# Side-chain swaps in a minibinder against a type I restriction endonuclease

The target is a type I restriction endonuclease from Alphaproteobacteria, possibly just one domain of it.

Target sequence: MSTGKDHTSPDATYPLARPGNYTGFSEALVENAAIDLMKDLGWRFEDPVMIAPDGPQRRRVSNTEVILQGLLEEAAQRLNPHIPDEALRSALKRVQVSETPSLIEENRRIHRFLVDGIDVEYRRPDGTIKGDKVRLIDFANPSNNDLMVTHQFTVVEGGHNRRPDVVAFVNGLPLVVIELKNAASENAT

Starting binder: MPNYVLKAKFFGKVDKYIYLTILAAILYLQLLNKNIKIEIERDDELDDEELELLLKYYKQVKNKYS

The two are predicted to dock like this:
Amino acid sequence: MSTGKDHTSPDATYPLARPGNYTGFSEALVENAAIDLMKDLGWRFEDPVMIAPDGPQRRRVSNTEVILQGLLEEAAQRLNPHIPDEALRSALKRVQVSETPSLIEENRRIHRFLVDGIDVEYRRPDGTIKGDKVRLIDFANPSNNDLMVTHQFTVVEGGHNRRPDVVAFVNGLPLVVIELKNAASENAT
Amino acid sequence: MPNYVLKAKFFGKVDKYIYLTILAAILYLQLLNKNIKIEIERDDELDDEELELLLKYYKQVKNKYS
């Protein structure tokens, strides 16, 4: 018995066949297009299922974390090769220990660390103490930075779930959020 | 009237390469779909060098998909 066929998925080429349901154009199509364009410009995509707290290549232990510590630690070591790992770890704890896992509220703290660096002290082999600054982004040589983009990145903030459509990480720091909104829902009374 | 609004928010200071690759991607996406309005929340103005780099990235994407 030949079965009737469901229409194909509402992809970018999906025709506008029904009134009020021409969202055969979907937010997922625009998100994927944005991610594909970023990949063409040097960004690495990581699958949200794989990097989730319950995923096989998790980047964080819970959805209350917004900073990807492994990526940040790797970048800190790469950008500050003369600073001992113990001092780097101490500096990065100041970044990781956030009072709120809000992407928006991290801005002021992260801005100061990005601009000024993080002050550290460590003992040299000759016994002297050296003051230094940990750099989190290489502004002089952008190819030294790790650029990663993902989507469906769930964040629990003050007991509420948030899921920005696209999040771009620089050295494990969530510095760019891209959201797609339906303009009709934005303008509804 | 656009059917969708794409909002890009930048947190903290980002390198110009990072900013401009994202800007080029979303501007080209707007070219492909006139029903998308782009809103960018950043105060910085682009100098001449940054504008040239933006055009380079925009052409890179456009040439691949045109």

Nothing here is measured experimentally; structures and binding effects alike are computational predictions.

## Lys9Asp/Phe11Trp

Problem: What happens when Lys9Asp/Phe11Trp reverses a charge in the binder's first strand and enlarges a nearby loop ring?

Solution: Computed binding goes down. Neither design docks reliably, so contacts cannot explain the drop or separate the swaps. The starting binder remains the parent, the design on which the next variant is built.

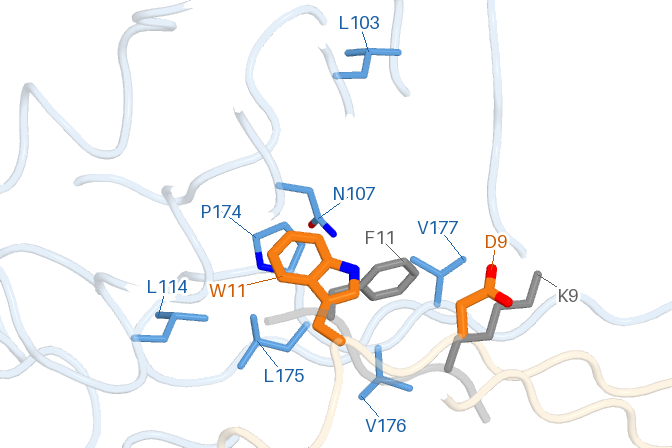
Lys9Asp/Phe11Trp near target Leu175, Val176 and Val177, with old side chains gray, new ones orange and target residues blue. Dashes in these pictures mark polar contacts in a single prediction; the text counts only contacts that most of the models share.

## Asn33Met

Problem: What does Asn33Met do by replacing a polar loop residue with a hydrophobic one?

Solution: Predicted binding is about the same. The binder's placement stays uncertain with either residue, and the parent keeps Asn33.

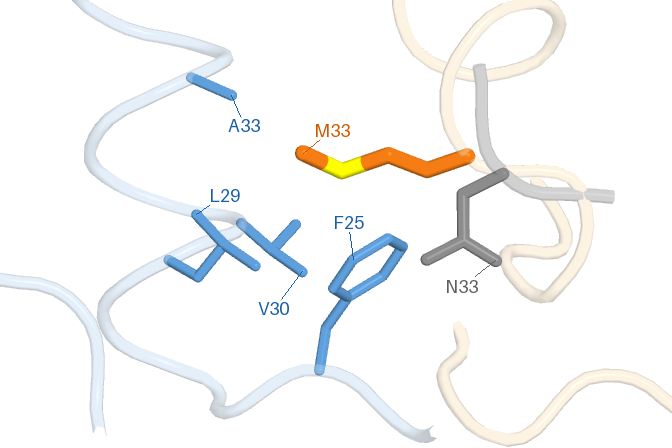
Asn33Met with target Phe25, Leu29, Val30 and Ala33.

## Tyr4Trp

Problem: How does Tyr4Trp, a larger aromatic in the first strand, fare?

Solution: The swap is predicted to be harmless, without helping. Trp4 lies against target Leu180, Lys181 and Asn182, but the parent offers no dependable contacts for comparison. Tyr4 stays.

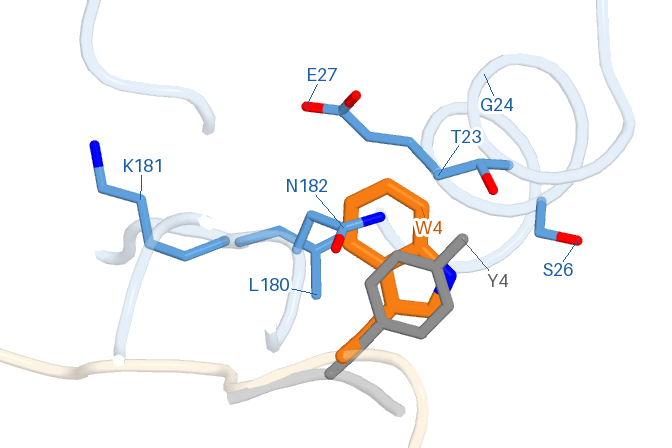
Tyr4Trp with target Leu180, Lys181 and Asn182.

## Ile26Leu

Problem: Ile26Leu moves a side-chain branch in the first helix. What follows?

Solution: Predicted affinity increases. The binder now has a defined placement, with Leu26 just grazing target Ala34 and Ile178. So little contact hardly explains the gain; leucine's greater preference for helices may steady the binder instead. This variant becomes the parent.

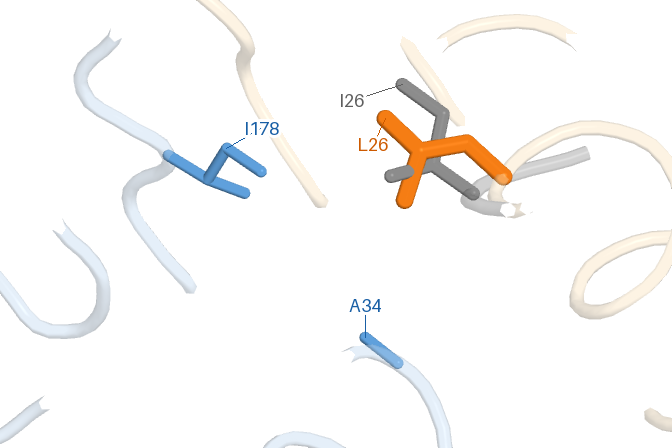
Ile26Leu with target Ala34 and Ile178.

## Asp15Phe

Problem: What comes of Asp15Phe, which trades a loop acid for an aromatic ring?

Solution: The variant is predicted to bind worse. Asp15 touches target Phe139, while Phe15 also reaches target Ile137 and Leu175. Meanwhile, binder Val14 shifts from Leu175 to Phe139. The ring may displace its neighbor at a cost that outweighs the added hydrophobic contact. Asp15 is retained.

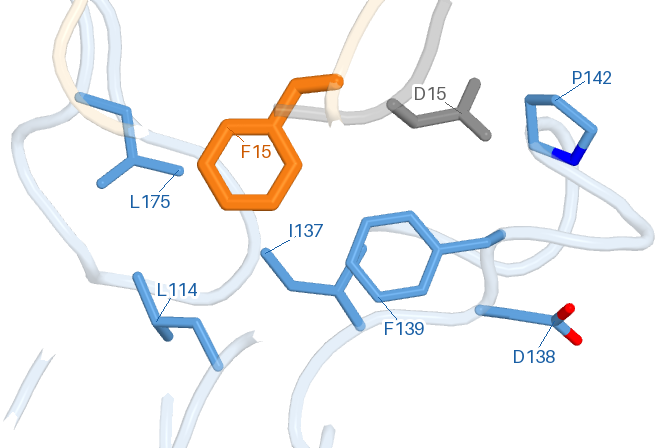
Asp15Phe with target Ile137, Phe139 and Leu175.

## Phe10Gln

Problem: How does the first strand respond to Phe10Gln, an amide in place of a ring?

Solution: Predicted binding is far weaker. Phe10 rests on target Val176, whereas the glutamine variant cannot be placed reliably. The ring probably provides a hydrophobic anchor that a polar side chain cannot replace, and it stays.

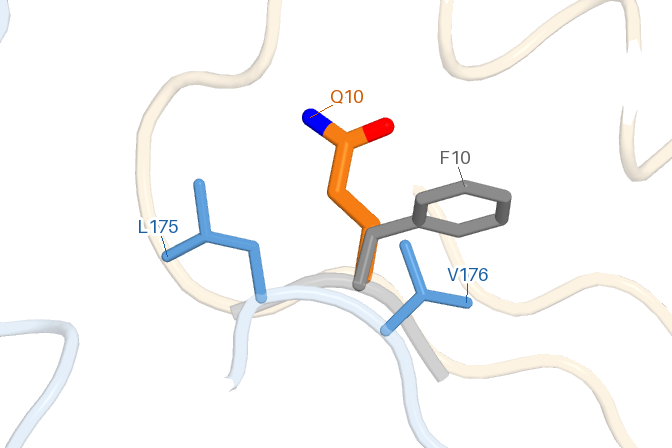
Phe10Gln with target Leu175 and Val176.

## Asn3Asp

Problem: What is the effect of Asn3Asp, which adds negative charge near the binder's N-terminus?

Solution: Computed binding is essentially unchanged. Both residues make a backbone-to-backbone hydrogen bond with target Ala183, which needs no particular side chain. Elsewhere, binder Lys7 gains a salt bridge to target Glu186, but binder Glu39 brings a like charge near that glutamate, and binder Tyr4 loses target Asn182. These effects may cancel. The parent keeps Asn3.

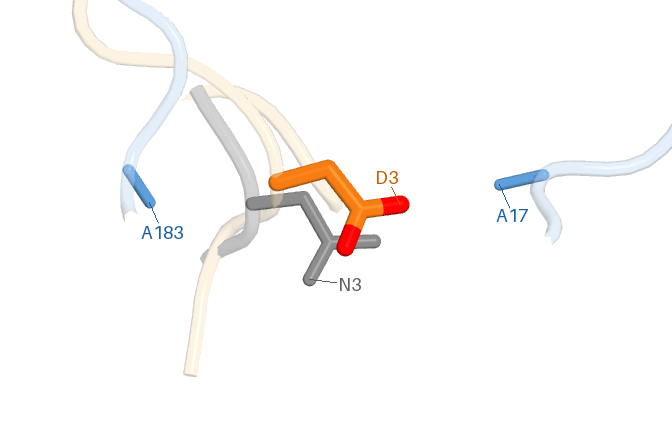
Asn3Asp with target Ala17 and Ala183.

## Val61Ala

Problem: What happens when Val61Ala shortens a side chain in the second helix?

Solution: Predicted affinity decreases. Val61 sits against target Leu37 and Leu41, and with alanine the docking becomes uncertain. A lone methyl group is probably too short to cover these leucines. The swap is dropped.

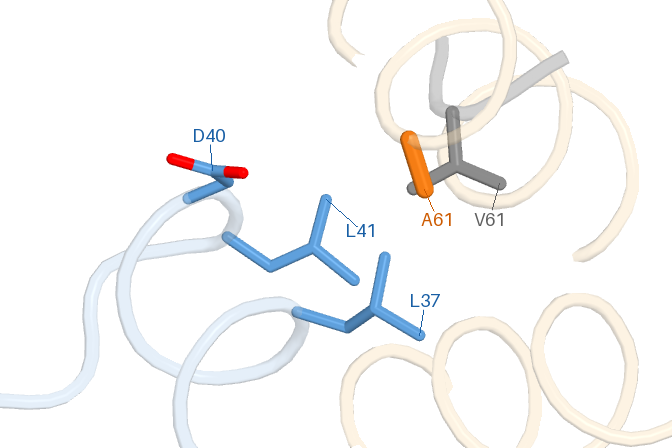
Val61Ala with target Leu37, Asp40 and Leu41.

## Val61Leu

Problem: What happens when Val61Leu lengthens the same side chain?

Solution: Computed binding goes up. Leu61 meets the same target residues, Leu37 and Leu41, but may fill the space between them better, consistent with the trend from alanine through valine to leucine. Leu61 is carried forward.

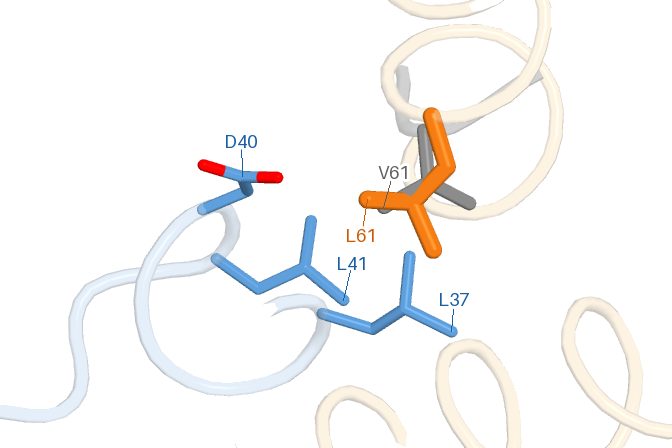
Val61Leu with target Leu37, Asp40 and Leu41.

## Tyr17His

Problem: How does Tyr17His, a smaller ring in the first helix, fare?

Solution: The swap is predicted to be helpful. Both rings lean on target Pro142, so the contacts leave the gain unexplained; perhaps a compact polar residue fits more easily here. His17 joins the parent.

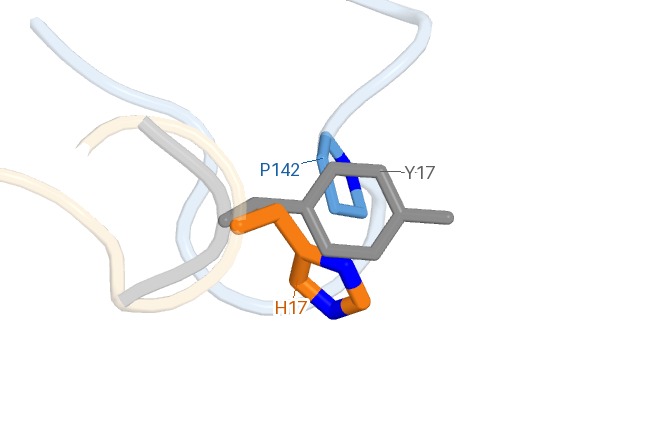
Tyr17His with target Pro142.

## Gly12Asp/Val14Ala

Problem: Gly12Asp/Val14Ala adds an acid and trims a side chain in the loop after the first strand. What results?

Solution: Predicted binding is stronger. Gly12's backbone hydrogen bond to target Asn107 gives way to Asp12, which hydrogen-bonds to target His111 and nestles against it and Leu114. Binder position 14 moves from target Leu175 to Phe139, and binder Asp15 gains target Ile137. However, binder Lys13 loses target Val115 and Phe139, and binder Ile18 loses target Leu147. The loop appears to settle into a better fit, though neither swap can be credited alone. Both are kept.

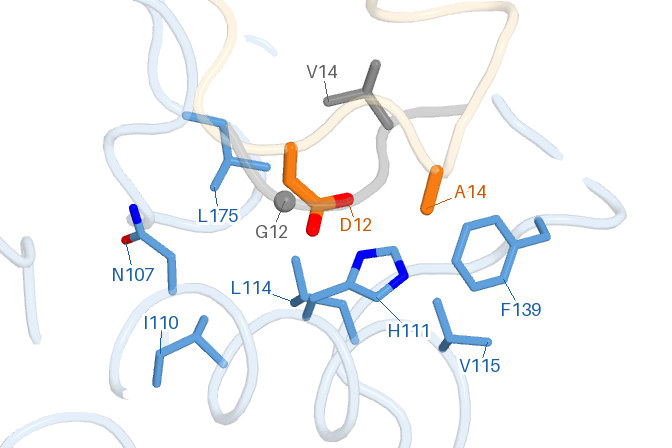
Gly12Asp/Val14Ala with target Asn107, His111, Leu114, Phe139 and Leu175.

## Ala25Leu

Problem: What does Ala25Leu do by adding hydrophobic surface to the first helix?

Solution: Computed binding goes down sharply. Ala25 fits against target Leu37 and Met38, and the leucine variant has no trustworthy placement. The helices likely approach too closely here to admit a bulky side chain. Ala25 stays.

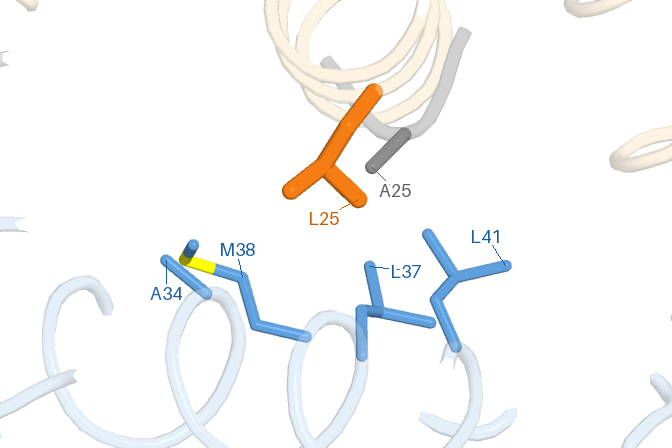
Ala25Leu with target Ala34, Leu37, Met38 and Leu41.

## Ile18Ala

Problem: What does Ile18Ala do by removing hydrophobic surface from that helix?

Solution: This variant is predicted to bind better. Ile18 touches target Trp43 and Val170, while Ala18 keeps only Trp43. Losing a contact does not itself explain a gain, but the smaller residue may let the helix seat more comfortably. The variant becomes the parent.

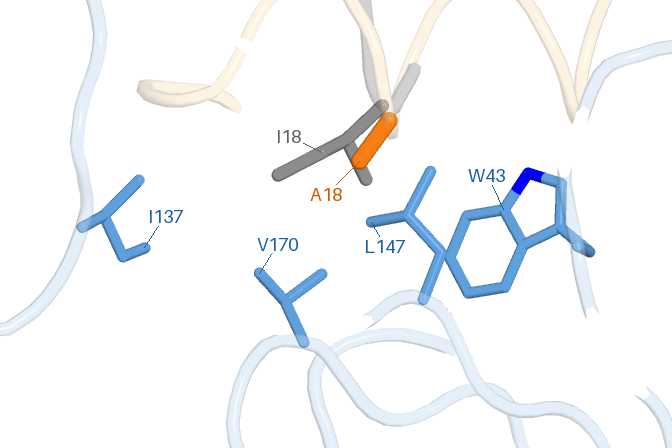
Ile18Ala with target Trp43 and Val170.

## His17Asn

Problem: How does His17Asn, exchanging the helical histidine for an amide, compare?

Solution: Predicted affinity holds about level. Asparagine contacts target Pro142 as histidine does, suggesting that a modest polar side chain suffices without a ring. His17 remains.

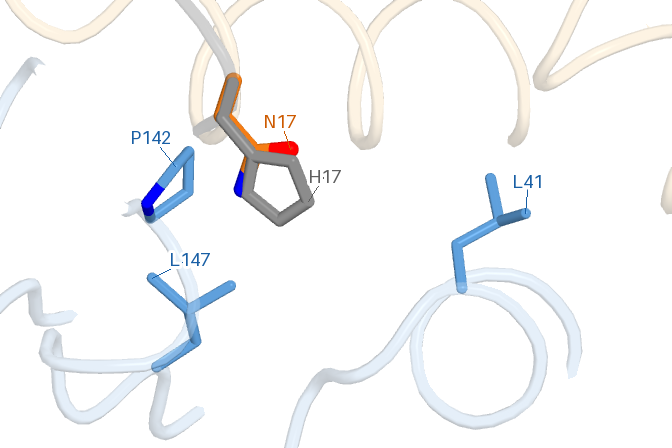
His17Asn with target Leu41, Pro142 and Leu147.

## Phe11Thr/Asp12Pro

Problem: What follows when Phe11Thr/Asp12Pro puts a small polar residue and a proline in the loop?

Solution: The pair is predicted to be very harmful. Thr11 preserves Phe11's backbone pairing and contact with target Leu175, adds hydrogen bonds to that backbone and target Asn107, and touches target His111, but loses target Val177. Pro12 bonds to His111 through its backbone, giving up Asp12's packing against target His111 and Leu114. Binder Ala14 and Asp15 also lose target Phe139 and Ile137, respectively. The new hydrogen bonds apparently cannot repay the lost packing, though the blame cannot be divided. Neither swap is kept.

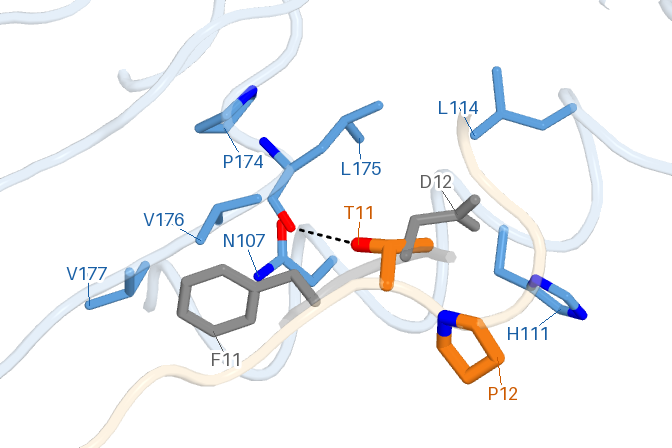
Phe11Thr/Asp12Pro with target Asn107, His111, Leu114, Leu175 and Val177.

## Phe11Glu

Problem: How does the loop respond to Phe11Glu, an acid in place of the ring?

Solution: Predicted binding is weaker. Glu11 retains the backbone hydrogen bond and contact with target Leu175 but, like threonine, loses target Val177. Binder Tyr4 also parts from target Val30. This nonpolar patch seems to prefer a large hydrophobic partner, and Phe11 stays.

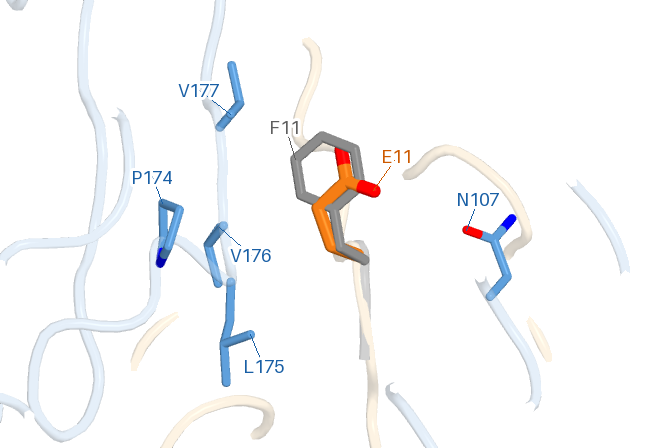
Phe11Glu with target Leu175 and Val177.

## Asp12Asn/Tyr65Phe

Problem: Asp12Asn/Tyr65Phe neutralizes a loop acid and removes a hydroxyl from the second helix. What is the effect?

Solution: Predicted affinity decreases. Asn12 still hydrogen-bonds to target His111 and touches Leu114, but its other packing shifts from His111 to target Leu175. Phe65 keeps target Leu37 while losing tyrosine's contact and hydrogen bond with target Asp40. Either swap could be responsible, and the parent is unchanged.

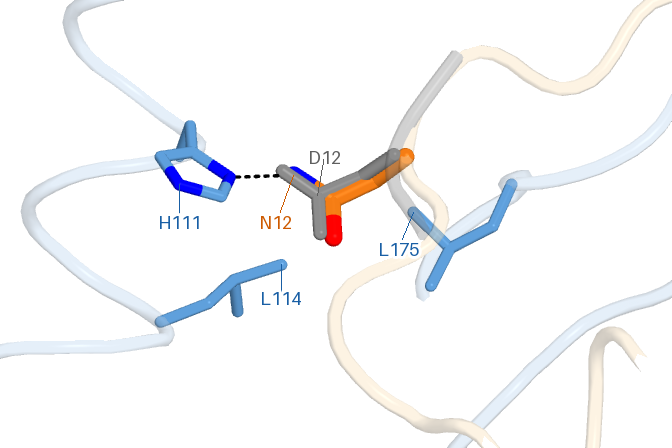
Asp12Asn with target His111, Leu114 and Leu175.

## The resulting design

The best design overall carries Gly12Asp/Val14Ala/Tyr17His/Ile18Ala/Ile26Leu/Val61Leu. It is predicted to bind far better than the start, with a confidently modelled interface.

Final binder: MPNYVLKAKFFDKADKHAYLTILAALLYLQLLNKNIKIEIERDDELDDEELELLLKYYKQLKNKYS

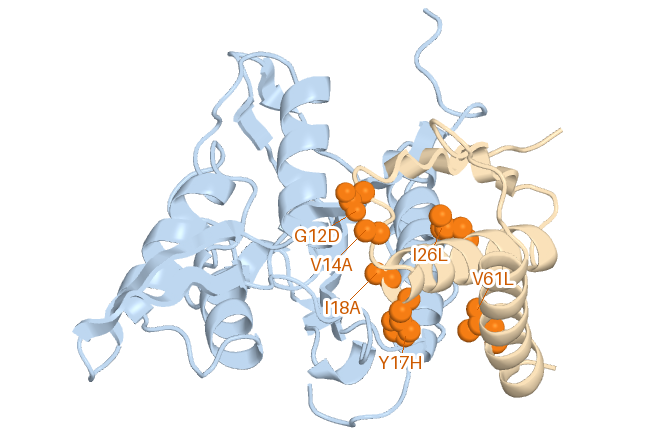
The whole final complex, with the target pale blue, the binder pale orange and side chains that differ from the start as orange spheres.

## What does this target want from a binder?

The predictions favor a strand that pairs with the target's own: binder residues 3, 5, 7, 9 and 11 make backbone hydrogen bonds to target Ala183, Lys181, Glu179, Val177 and Leu175. Large hydrophobic side chains at binder positions 10 and 11 cover target Leu175 through Val177. In the adjoining loop, the favored combination is Asp12 against target His111, with Ala14 and Asp15 beside target Phe139.

On the helices, the predictions favor matching size to space. The binder does best with alanine at 18 and 25, facing target Trp43, Leu37 and Met38; leucine at 26; and histidine or asparagine at 17, beside target Pro142. Binder Leu61 covers target Leu37 and Leu41, while binder Lys64 and Tyr65 make polar contacts with target Asp40, although neither is tested alone.

The predictions argue against polar replacements for the binder's Phe10 and Phe11, bulk at 15, 18 or 25, and a shorter side chain at 61. Extra contacts alone do not ensure stronger computed binding.